# Side-chain substitutions in a minibinder for a head-tail connector protein

The target is a head-tail connector protein from an unclassified member of the Caudoviricetes, the tailed phages. The binder is a helical miniprotein of 88 residues.

Target sequence: MTEPDFITIDQLRHQLNLAPDEGEDSMLALYCSAAEKSVRNHINREIYADGAEIPEEDITGMHICDDLIIGMLMTASSFWQTRELNSVGIEVYKVPQLVDLTIGIYRERVL

Starting binder sequence: SETALEVFRRAVRKMARAYREIAKAGSEGDAAKIRRTFRRVERAWRRALRAIRRAARSPAEAEEDVSLANDPFNFFRQGYNNYLKRLQ

Co-folded model of the target and the binder:
């Protein structure tokens, strides 16, 4: 089972107001993990846990922060709400446009 | 002086911290704390919106920027409402 690093399935369940028999834990964990990966890809940086040492060779790495947590939860909620559309395309890993307003300042540019 | 983006980012950080506080208060059954925490965030958010309006170069830009800025707060409000519903 894929486990998310920074956000929790409980946070996502409460945000979505899911019924007890709605949303399997494994699927919610998958959406949380996908959202974390999507945010990493969007900002083009590795994200490390609070207190973890960033390897010296990782010059663009950053620690998790509140802005990123919110962006991850917004992204995971979007993946859940559009899950039937996600089954038809590979674009499931793009963060919602409005999430960029929240976390785009962390983006490492690639020219 | 502080930019509208800096004020907005501070409001988002308050929302994120408040989200954790509301989750904890929900597990403790403390609806009053959930409501107090929401009101604190709402005040910070309204300050951020005023800063955004002041920084806009035109009334049209102000409305567009405020509209986009509201989306994170509406996300937070939905979470808050859902935590309260579970205590009823």
């Amino acid at each position: 089972m894929t486990e998310p690093d920074f956000i929790t399935i409980d946070q996502l369940r409460h945000q979505l107001n899911l019924a007890p028999d709605e949303g399997e834990d494994s699927m919610l964990a998958l959406y949380c993990s996908a959202a974390e990966k999507s945010v990493r890809n969007h900002i083009n940086r590795e994200i490390y846990a609070d207190g973890a040492e960033i390897p010296e060779e990782d010059i663009t790495g950053m620690h998790i922060c509140d802005d990123l947590i919110i962006g991850m939860l917004m992204t995971a909620s979007s993946f859940w709400q559009t899950r039937e559309l996600n089954s038809v395309g590979i674009e499931v890993y793009k963060v919602p446009q409005l999430v960029d307003l929240t976390i785009g300042i962390y983006r490492e540019r690639v020219l | 002086s502080e930019t509208a983006l800096e004020v907005f980012r501070r409001a988002v950080r308050k929302m994120a911290r408040a989200y954790r506080e509301i989750a904890k208060a929900g597990s403790e059954g403390d609806a009053a704390k959930i409501r107090r925490t929401f009101r604190r965030v709402e005040r910070a958010w309204r300050r951020a919106l005023r800063a955004i309006r002041r920084a806009a170069r035109s009334p049209a830009e102000a409305e567009e920027d405020v509209s986009l800025a509201n989306d994170p707060f509406n996300f937070f409000r939905q979470g808050y409402n859902n935590y309260l519903k579970r205590l009823q």

The site on the target combines nonpolar helical residues, including Ile70, Leu73, Met74, Leu98 and Leu101, with the polar His14, Gln15 and Asn17 and the acidic Asp66 and Asp67.

All structures here are computed models, and the binding outcomes are predictions drawn from them, not measurements. Each candidate is compared with its parent, the best design up to that point.

## Glycine 79 to tyrosine

Gly79 lies in binder helix 3 and has no assignable contacts, because the starting design cannot be placed reliably on the target. Tyrosine comes out behind in the prediction. Placement remains uncertain, so contacts offer no explanation.

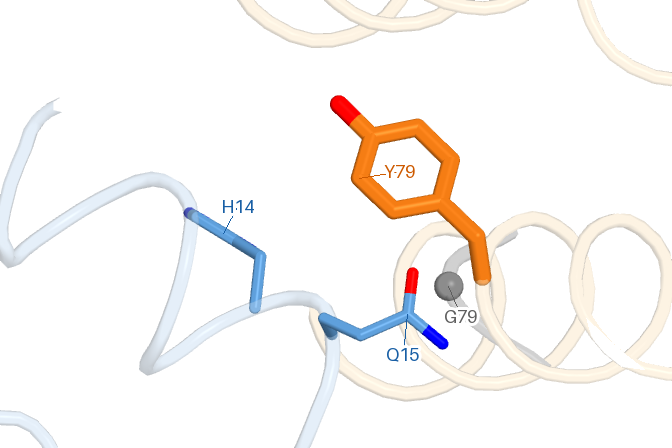
Glycine 79 to tyrosine, with the old residue gray, the new one orange, and target His14 and Gln15 blue. Dashes in these pictures mark polar contacts in a single prediction; the text counts only contacts that most of the models share.

## Phenylalanine 75 to glutamate

This substitution trades a helix 3 aromatic ring, with no defined partner in the parent, for a carboxylate. The calculation disfavors it. No dependable pose emerges, though the loss of nonpolar surface is a possible cause.

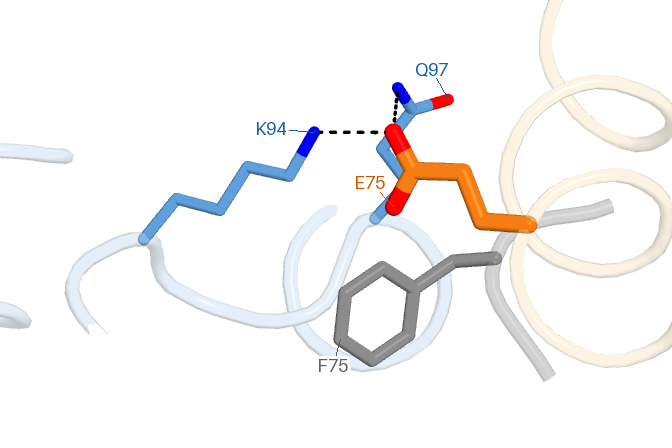
Phenylalanine 75 to glutamate near target Lys94 and Gln97, with the parent laid onto the new pose.

## Tyrosine 83 to isoleucine

Tyr83, farther along helix 3 and also without assigned partners, becomes a branched aliphatic residue. The change is predicted to be harmful, for reasons the uncertain models do not reveal.

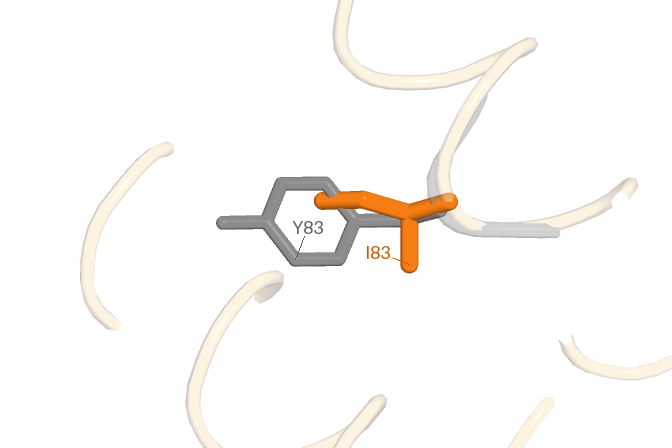
Tyrosine 83 to isoleucine, with the parent laid onto the new pose and no target residue near enough to draw.

## Alanine 16 to arginine

In helix 1, a long cationic side chain replaces a methyl group whose target neighbors are undefined. This candidate falls behind in the prediction. It too lacks a trustworthy pose, and the starting design remains the parent.

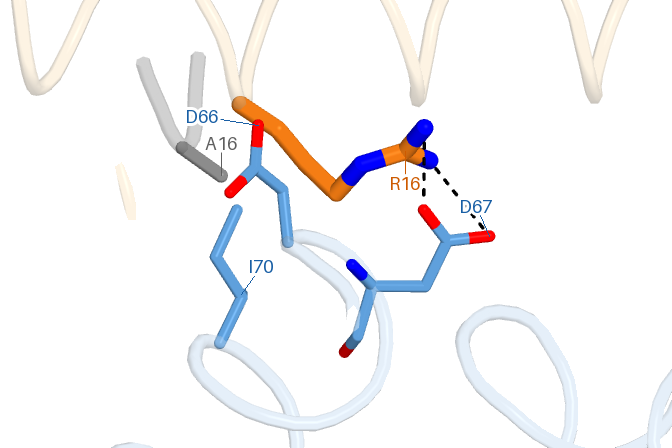
Alanine 16 to arginine beside target Asp66, Asp67 and Ile70.

## Alanine 23 to methionine and proline 72 to leucine

Ala23 in helix 1 and Pro72 in helix 3, neither with established contacts, change together. The calculation strongly favors the pair, and both are carried forward.

The binder now has a defined pose, with its Met23 against target Gln11 and Leu73 and its Leu72 against target Met74. Both add nonpolar surface, and removing proline restores a backbone NH that may steady the helix. Their separate contributions are unknown.

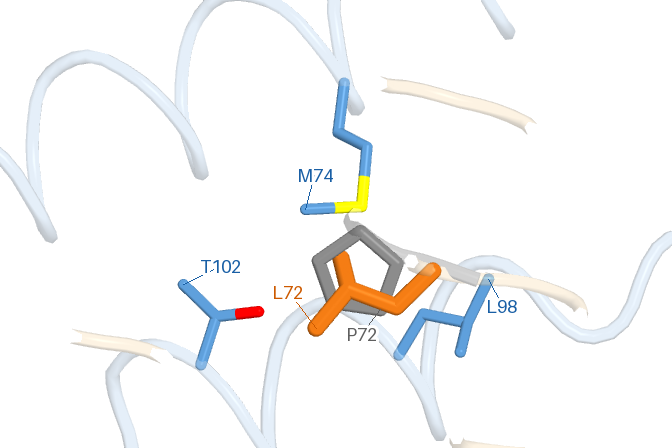
Proline 72 to leucine among target Met74, Leu98 and Thr102.

## Aspartate 65 to leucine

Asp65 in helix 3 makes no persistent contact with the target. Leucine comes out far ahead in the prediction and joins the parent.

Leu65 only grazes target Leu101, which hardly explains so large a gain. Elsewhere, binder Tyr19 meets target Leu73, while binder Glu64 and Gln78 gain hydrogen bonds to target Gln97 and the Gln15 backbone, respectively. Binder Asp71 leaves target Leu98, and binder Phe76 leaves target Ile70. Removing a charge beside nonpolar surface may let the helices settle more favorably.

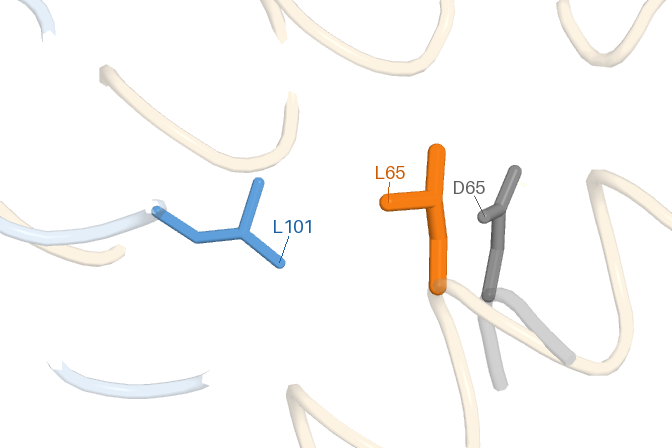
Aspartate 65 to leucine next to target Leu101.

## Arginine 86 to lysine

Arg86, near the end of helix 3, rests against target His14 and Pro20 and hydrogen-bonds to the target's Leu18 backbone. Lysine is predicted to be harmless but no improvement, so arginine stays. Lys86 retains only the His14 contact, suggesting that the others contribute little.

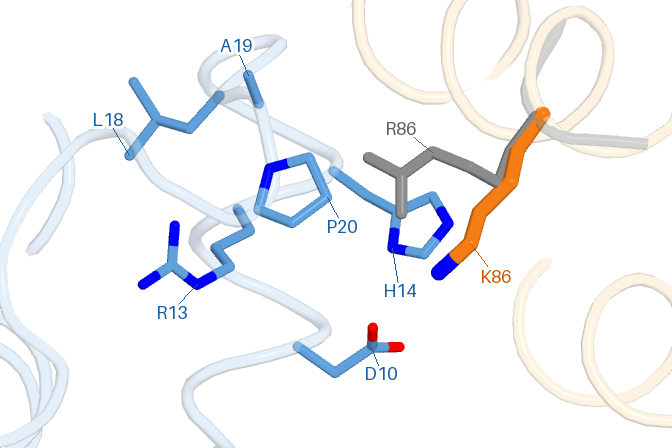
Arginine 86 to lysine, with target residues including His14, Leu18 and Pro20.

## Phenylalanine 75 to valine

In the current parent, the Phe75 ring nestles among target Gln15, Leu73 and Met74, and its backbone hydrogen-bonds to that glutamine. Valine is heavily disfavored by the calculation. The complex loses its defined pose, probably because a short, β-branched side chain cannot fill the space the ring occupies.

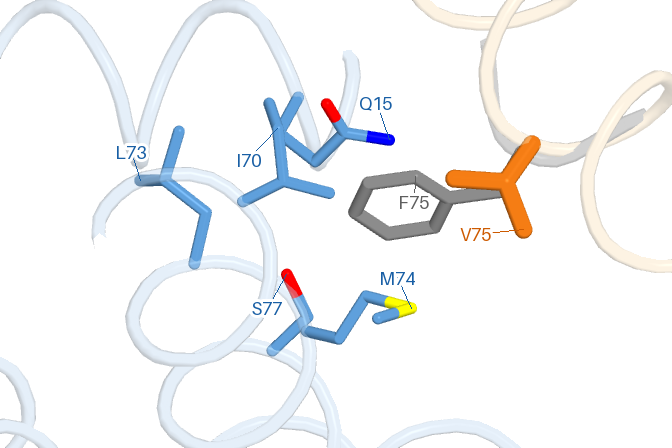
Phenylalanine 75 to valine amid target Gln15, Ile70, Leu73, Met74 and Ser77.

## Leucine 5 to lysine and tyrosine 83 to valine

Leu5 in helix 1 brushes target Leu101, while binder Tyr83 leans on target His14. The double substitution is predicted to be harmful.

Lys5 lies against Leu101, but Val83 has no lasting partner. Binder Arg20, Met23 and Arg86 also lose target Ile69, Gln11 and Pro20, respectively. The missing aromatic ring is a plausible cause, although this candidate does not isolate it.

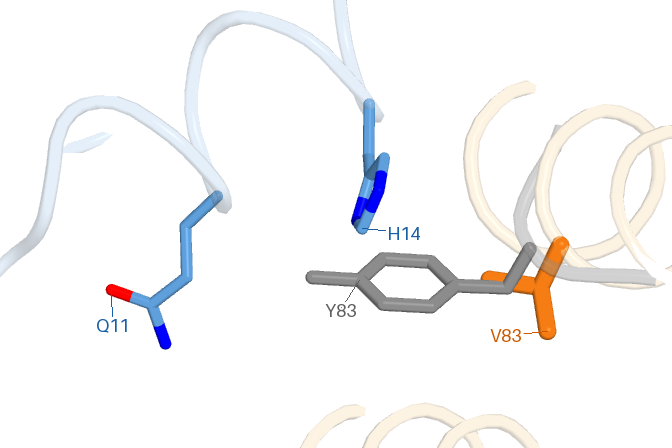
Tyrosine 83 to valine near target Gln11 and His14.

## Leucine 5 to isoleucine

Leu5, with its marginal contact to target Leu101, now changes alone. The prediction is essentially level, and the parent stands. Ile5 makes no sustained contact, and a salt bridge from binder Arg13 to target Asp67 disappears, so both interactions seem dispensable.

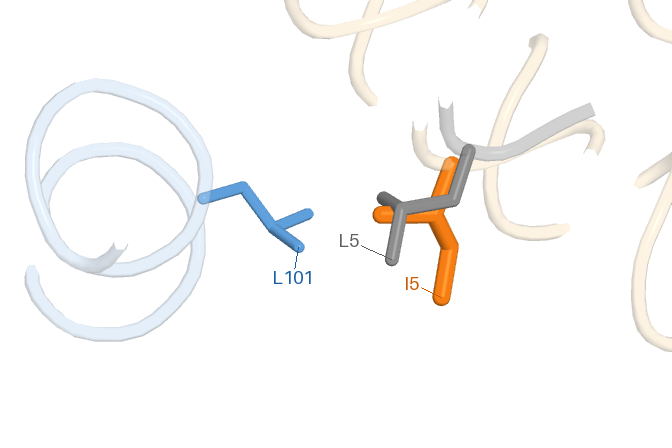
Leucine 5 to isoleucine beside target Leu101.

## Methionine 23 to tyrosine and arginine 86 to glutamine

Binder Met23 touches target Gln11, and binder Arg86 spans target His14, Leu18 and Pro20. Replacing both puts the candidate far behind in the prediction.

Tyr23 reaches target Gln11 and His14, and Gln86 hydrogen-bonds to the same histidine. However, binder Arg13, Arg20 and Asn82 lose target Asp67, Ile69 and His14, respectively. The new contacts may come at the cost of the wider fit, but neither substitution can be blamed alone.

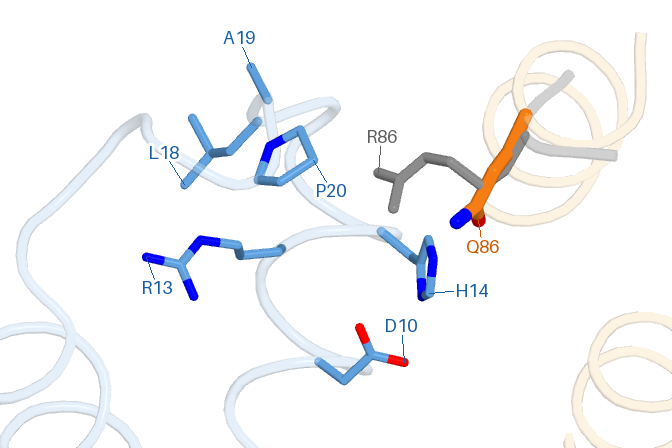
Arginine 86 to glutamine, with target residues including His14, Leu18 and Pro20.

## Phenylalanine 76 to isoleucine

Phe76 in helix 3 has no consistent target partner in the parent. Isoleucine is predicted to be helpful and is carried forward.

Ile76 contacts target Ile70, as binder Leu72 and Phe75 now also do, and binder Met23 regains target Leu73. The smaller side chain appears to allow a closer nonpolar cluster. This seems to outweigh the contacts that binder Arg13, Tyr19 and Asn82 give up with target Asp67, Leu73 and His14, respectively.

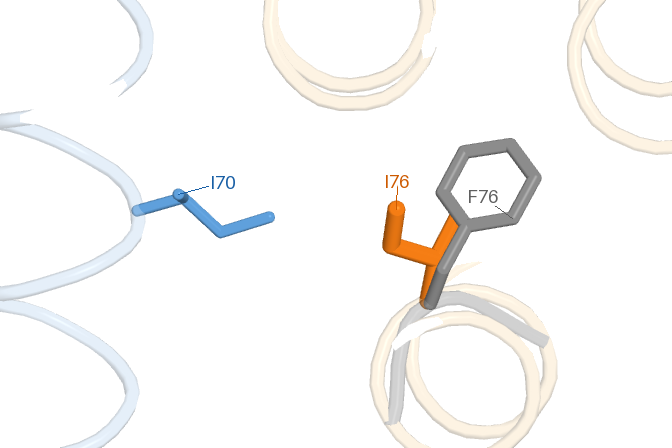
Phenylalanine 76 to isoleucine next to target Ile70.

## Lysine 85 to arginine

Lys85 in helix 3 just reaches Asn17 in a target loop. The calculation shows no real preference, and lysine stays. Arg85 hydrogen-bonds to Asn17, while binder Met23 loses target Leu73. A peripheral hydrogen bond competes with water and may bring little net gain.

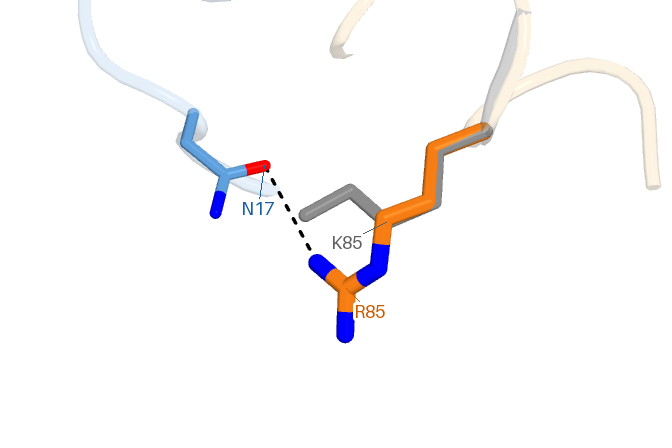
Lysine 85 to arginine beside target Asn17.

## Alanine 16 to arginine and phenylalanine 75 to tyrosine

Binder Ala16 sits against target Asp66 and Ile70, and binder Phe75 against target Gln15, Ile70, Leu73 and Met74. Together the substitutions are predicted to be very harmful.

Arg16 forms a salt bridge with target Asp67 and a hydrogen bond to target Thr102. Tyr75 hydrogen-bonds to target Ser77 and the Leu73 backbone but loses its nonpolar contacts with Ile70 and Leu73, as do binder Leu72 and Met23, respectively. The added polar bonds apparently cannot repay the disturbed packing, whichever substitution causes it.

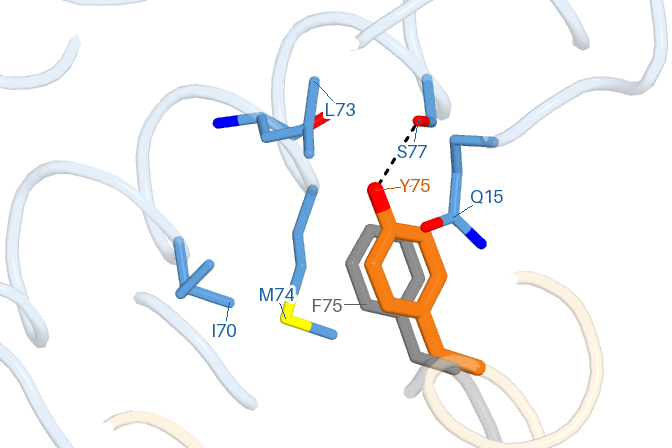
Phenylalanine 75 to tyrosine amid target Gln15, Ile70, Leu73, Met74 and Ser77.

## Isoleucine 76 to tryptophan and arginine 86 to valine

Binder Ile76 abuts target Ile70, while binder Arg86 engages target His14, Leu18 and Pro20. The calculation strongly disfavors this candidate, which can no longer be positioned reliably. Tryptophan may crowd the nonpolar cluster, and valine has little reach and suits helices poorly, but the effects cannot be separated.

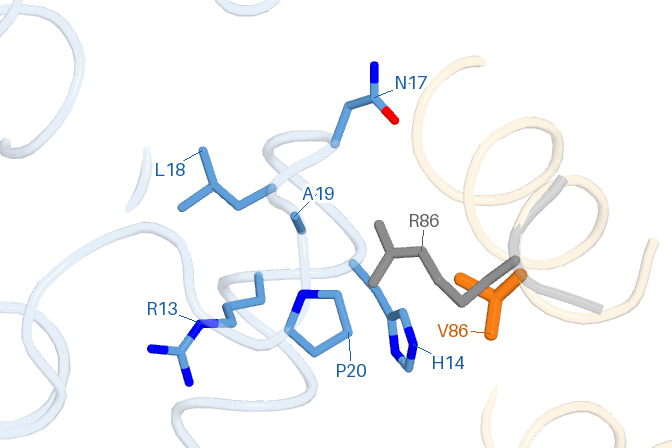
Arginine 86 to valine, with target residues including His14, Asn17, Leu18 and Pro20.

## Tyrosine 83 to phenylalanine

This substitution removes only the hydroxyl from the ring that rests on target His14. The candidate comes out behind in the prediction. Phe83 keeps that contact, although binder Met23 loses target Leu73. The hydroxyl seems to matter, but no modeled hydrogen bond explains why.

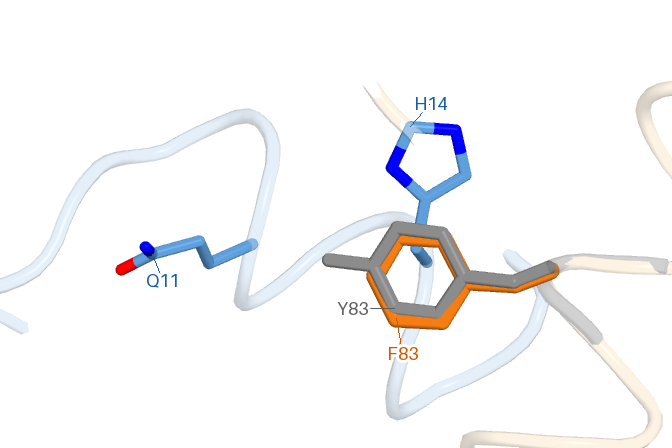
Tyrosine 83 to phenylalanine near target Gln11 and His14.

## Arginine 20 to isoleucine

Arg20 in helix 1 lies along target Asp66 and Ile69, forming a salt bridge with the aspartate. Isoleucine is predicted to be neutral and is not adopted.

Ile20 still touches both residues. Binder positions 72, 75 and 76 lose target Ile70, while binder Arg86 gains a hydrogen bond to target Asn17. The charge at position 20 appears optional, though the contacts do not explain why the other losses are tolerated.

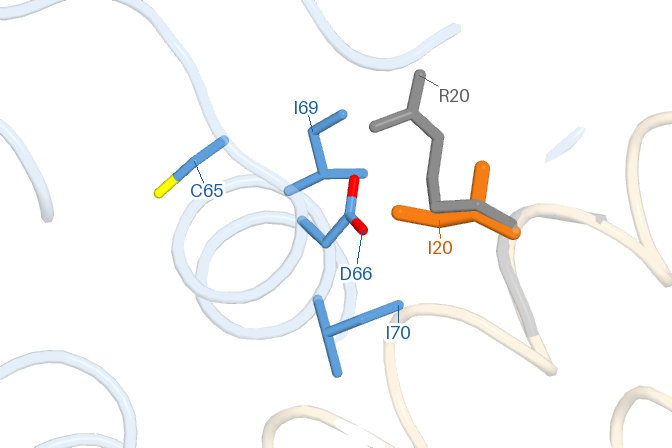
Arginine 20 to isoleucine beside target Cys65, Asp66, Ile69 and Ile70.

## The final design and what the target prefers

The best design carries alanine 23 to methionine, aspartate 65 to leucine, proline 72 to leucine and phenylalanine 76 to isoleucine. It comes out far ahead of the start in the prediction, with a confidently modeled interface.

Final binder sequence: SETALEVFRRAVRKMARAYREIMKAGSEGDAAKIRRTFRRVERAWRRALRAIRRAARSPAEAEELVSLANDLFNFIRQGYNNYLKRLQ

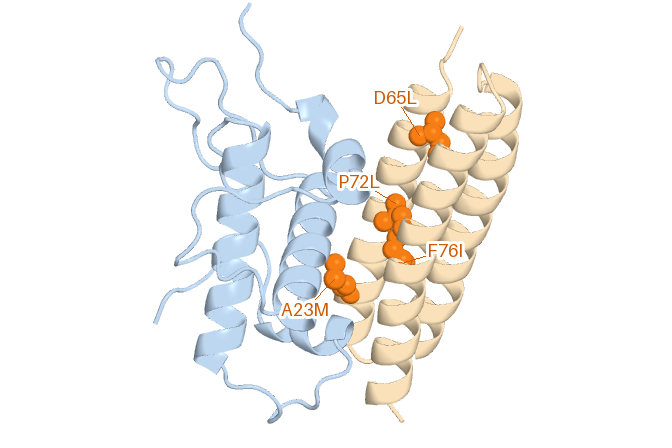
The final complex, with the target pale blue, the binder pale orange, and side chains that differ from the start as orange spheres.

The predictions favor a closely fitted nonpolar face over target Ile70, Leu73, Met74 and Leu98. On the binder, this means phenylalanine at 75, isoleucine at 76, and the jointly tested Leu72 and Met23, with leucine preferred over aspartate at 65. Binder Phe8, Val12 and the small Ala16 extend the interface along helix 1.

Around this center, binder Tyr19 and Gln78 hydrogen-bond to target Gln15, and binder Arg17 and Arg20 pair with target Asp66. Tyrosine at 83, against target His14, is preferred over every replacement tried. Binder positions 5, 20, 85 and 86 each tolerate a single substitution without predicted gain.

The calculations argue against shrinking or charging position 75, and against the tested pairs that add bulk at 16, 23 or 76. In these models, extra hydrogen bonds and salt bridges do not appear to make up for a poorer nonpolar fit.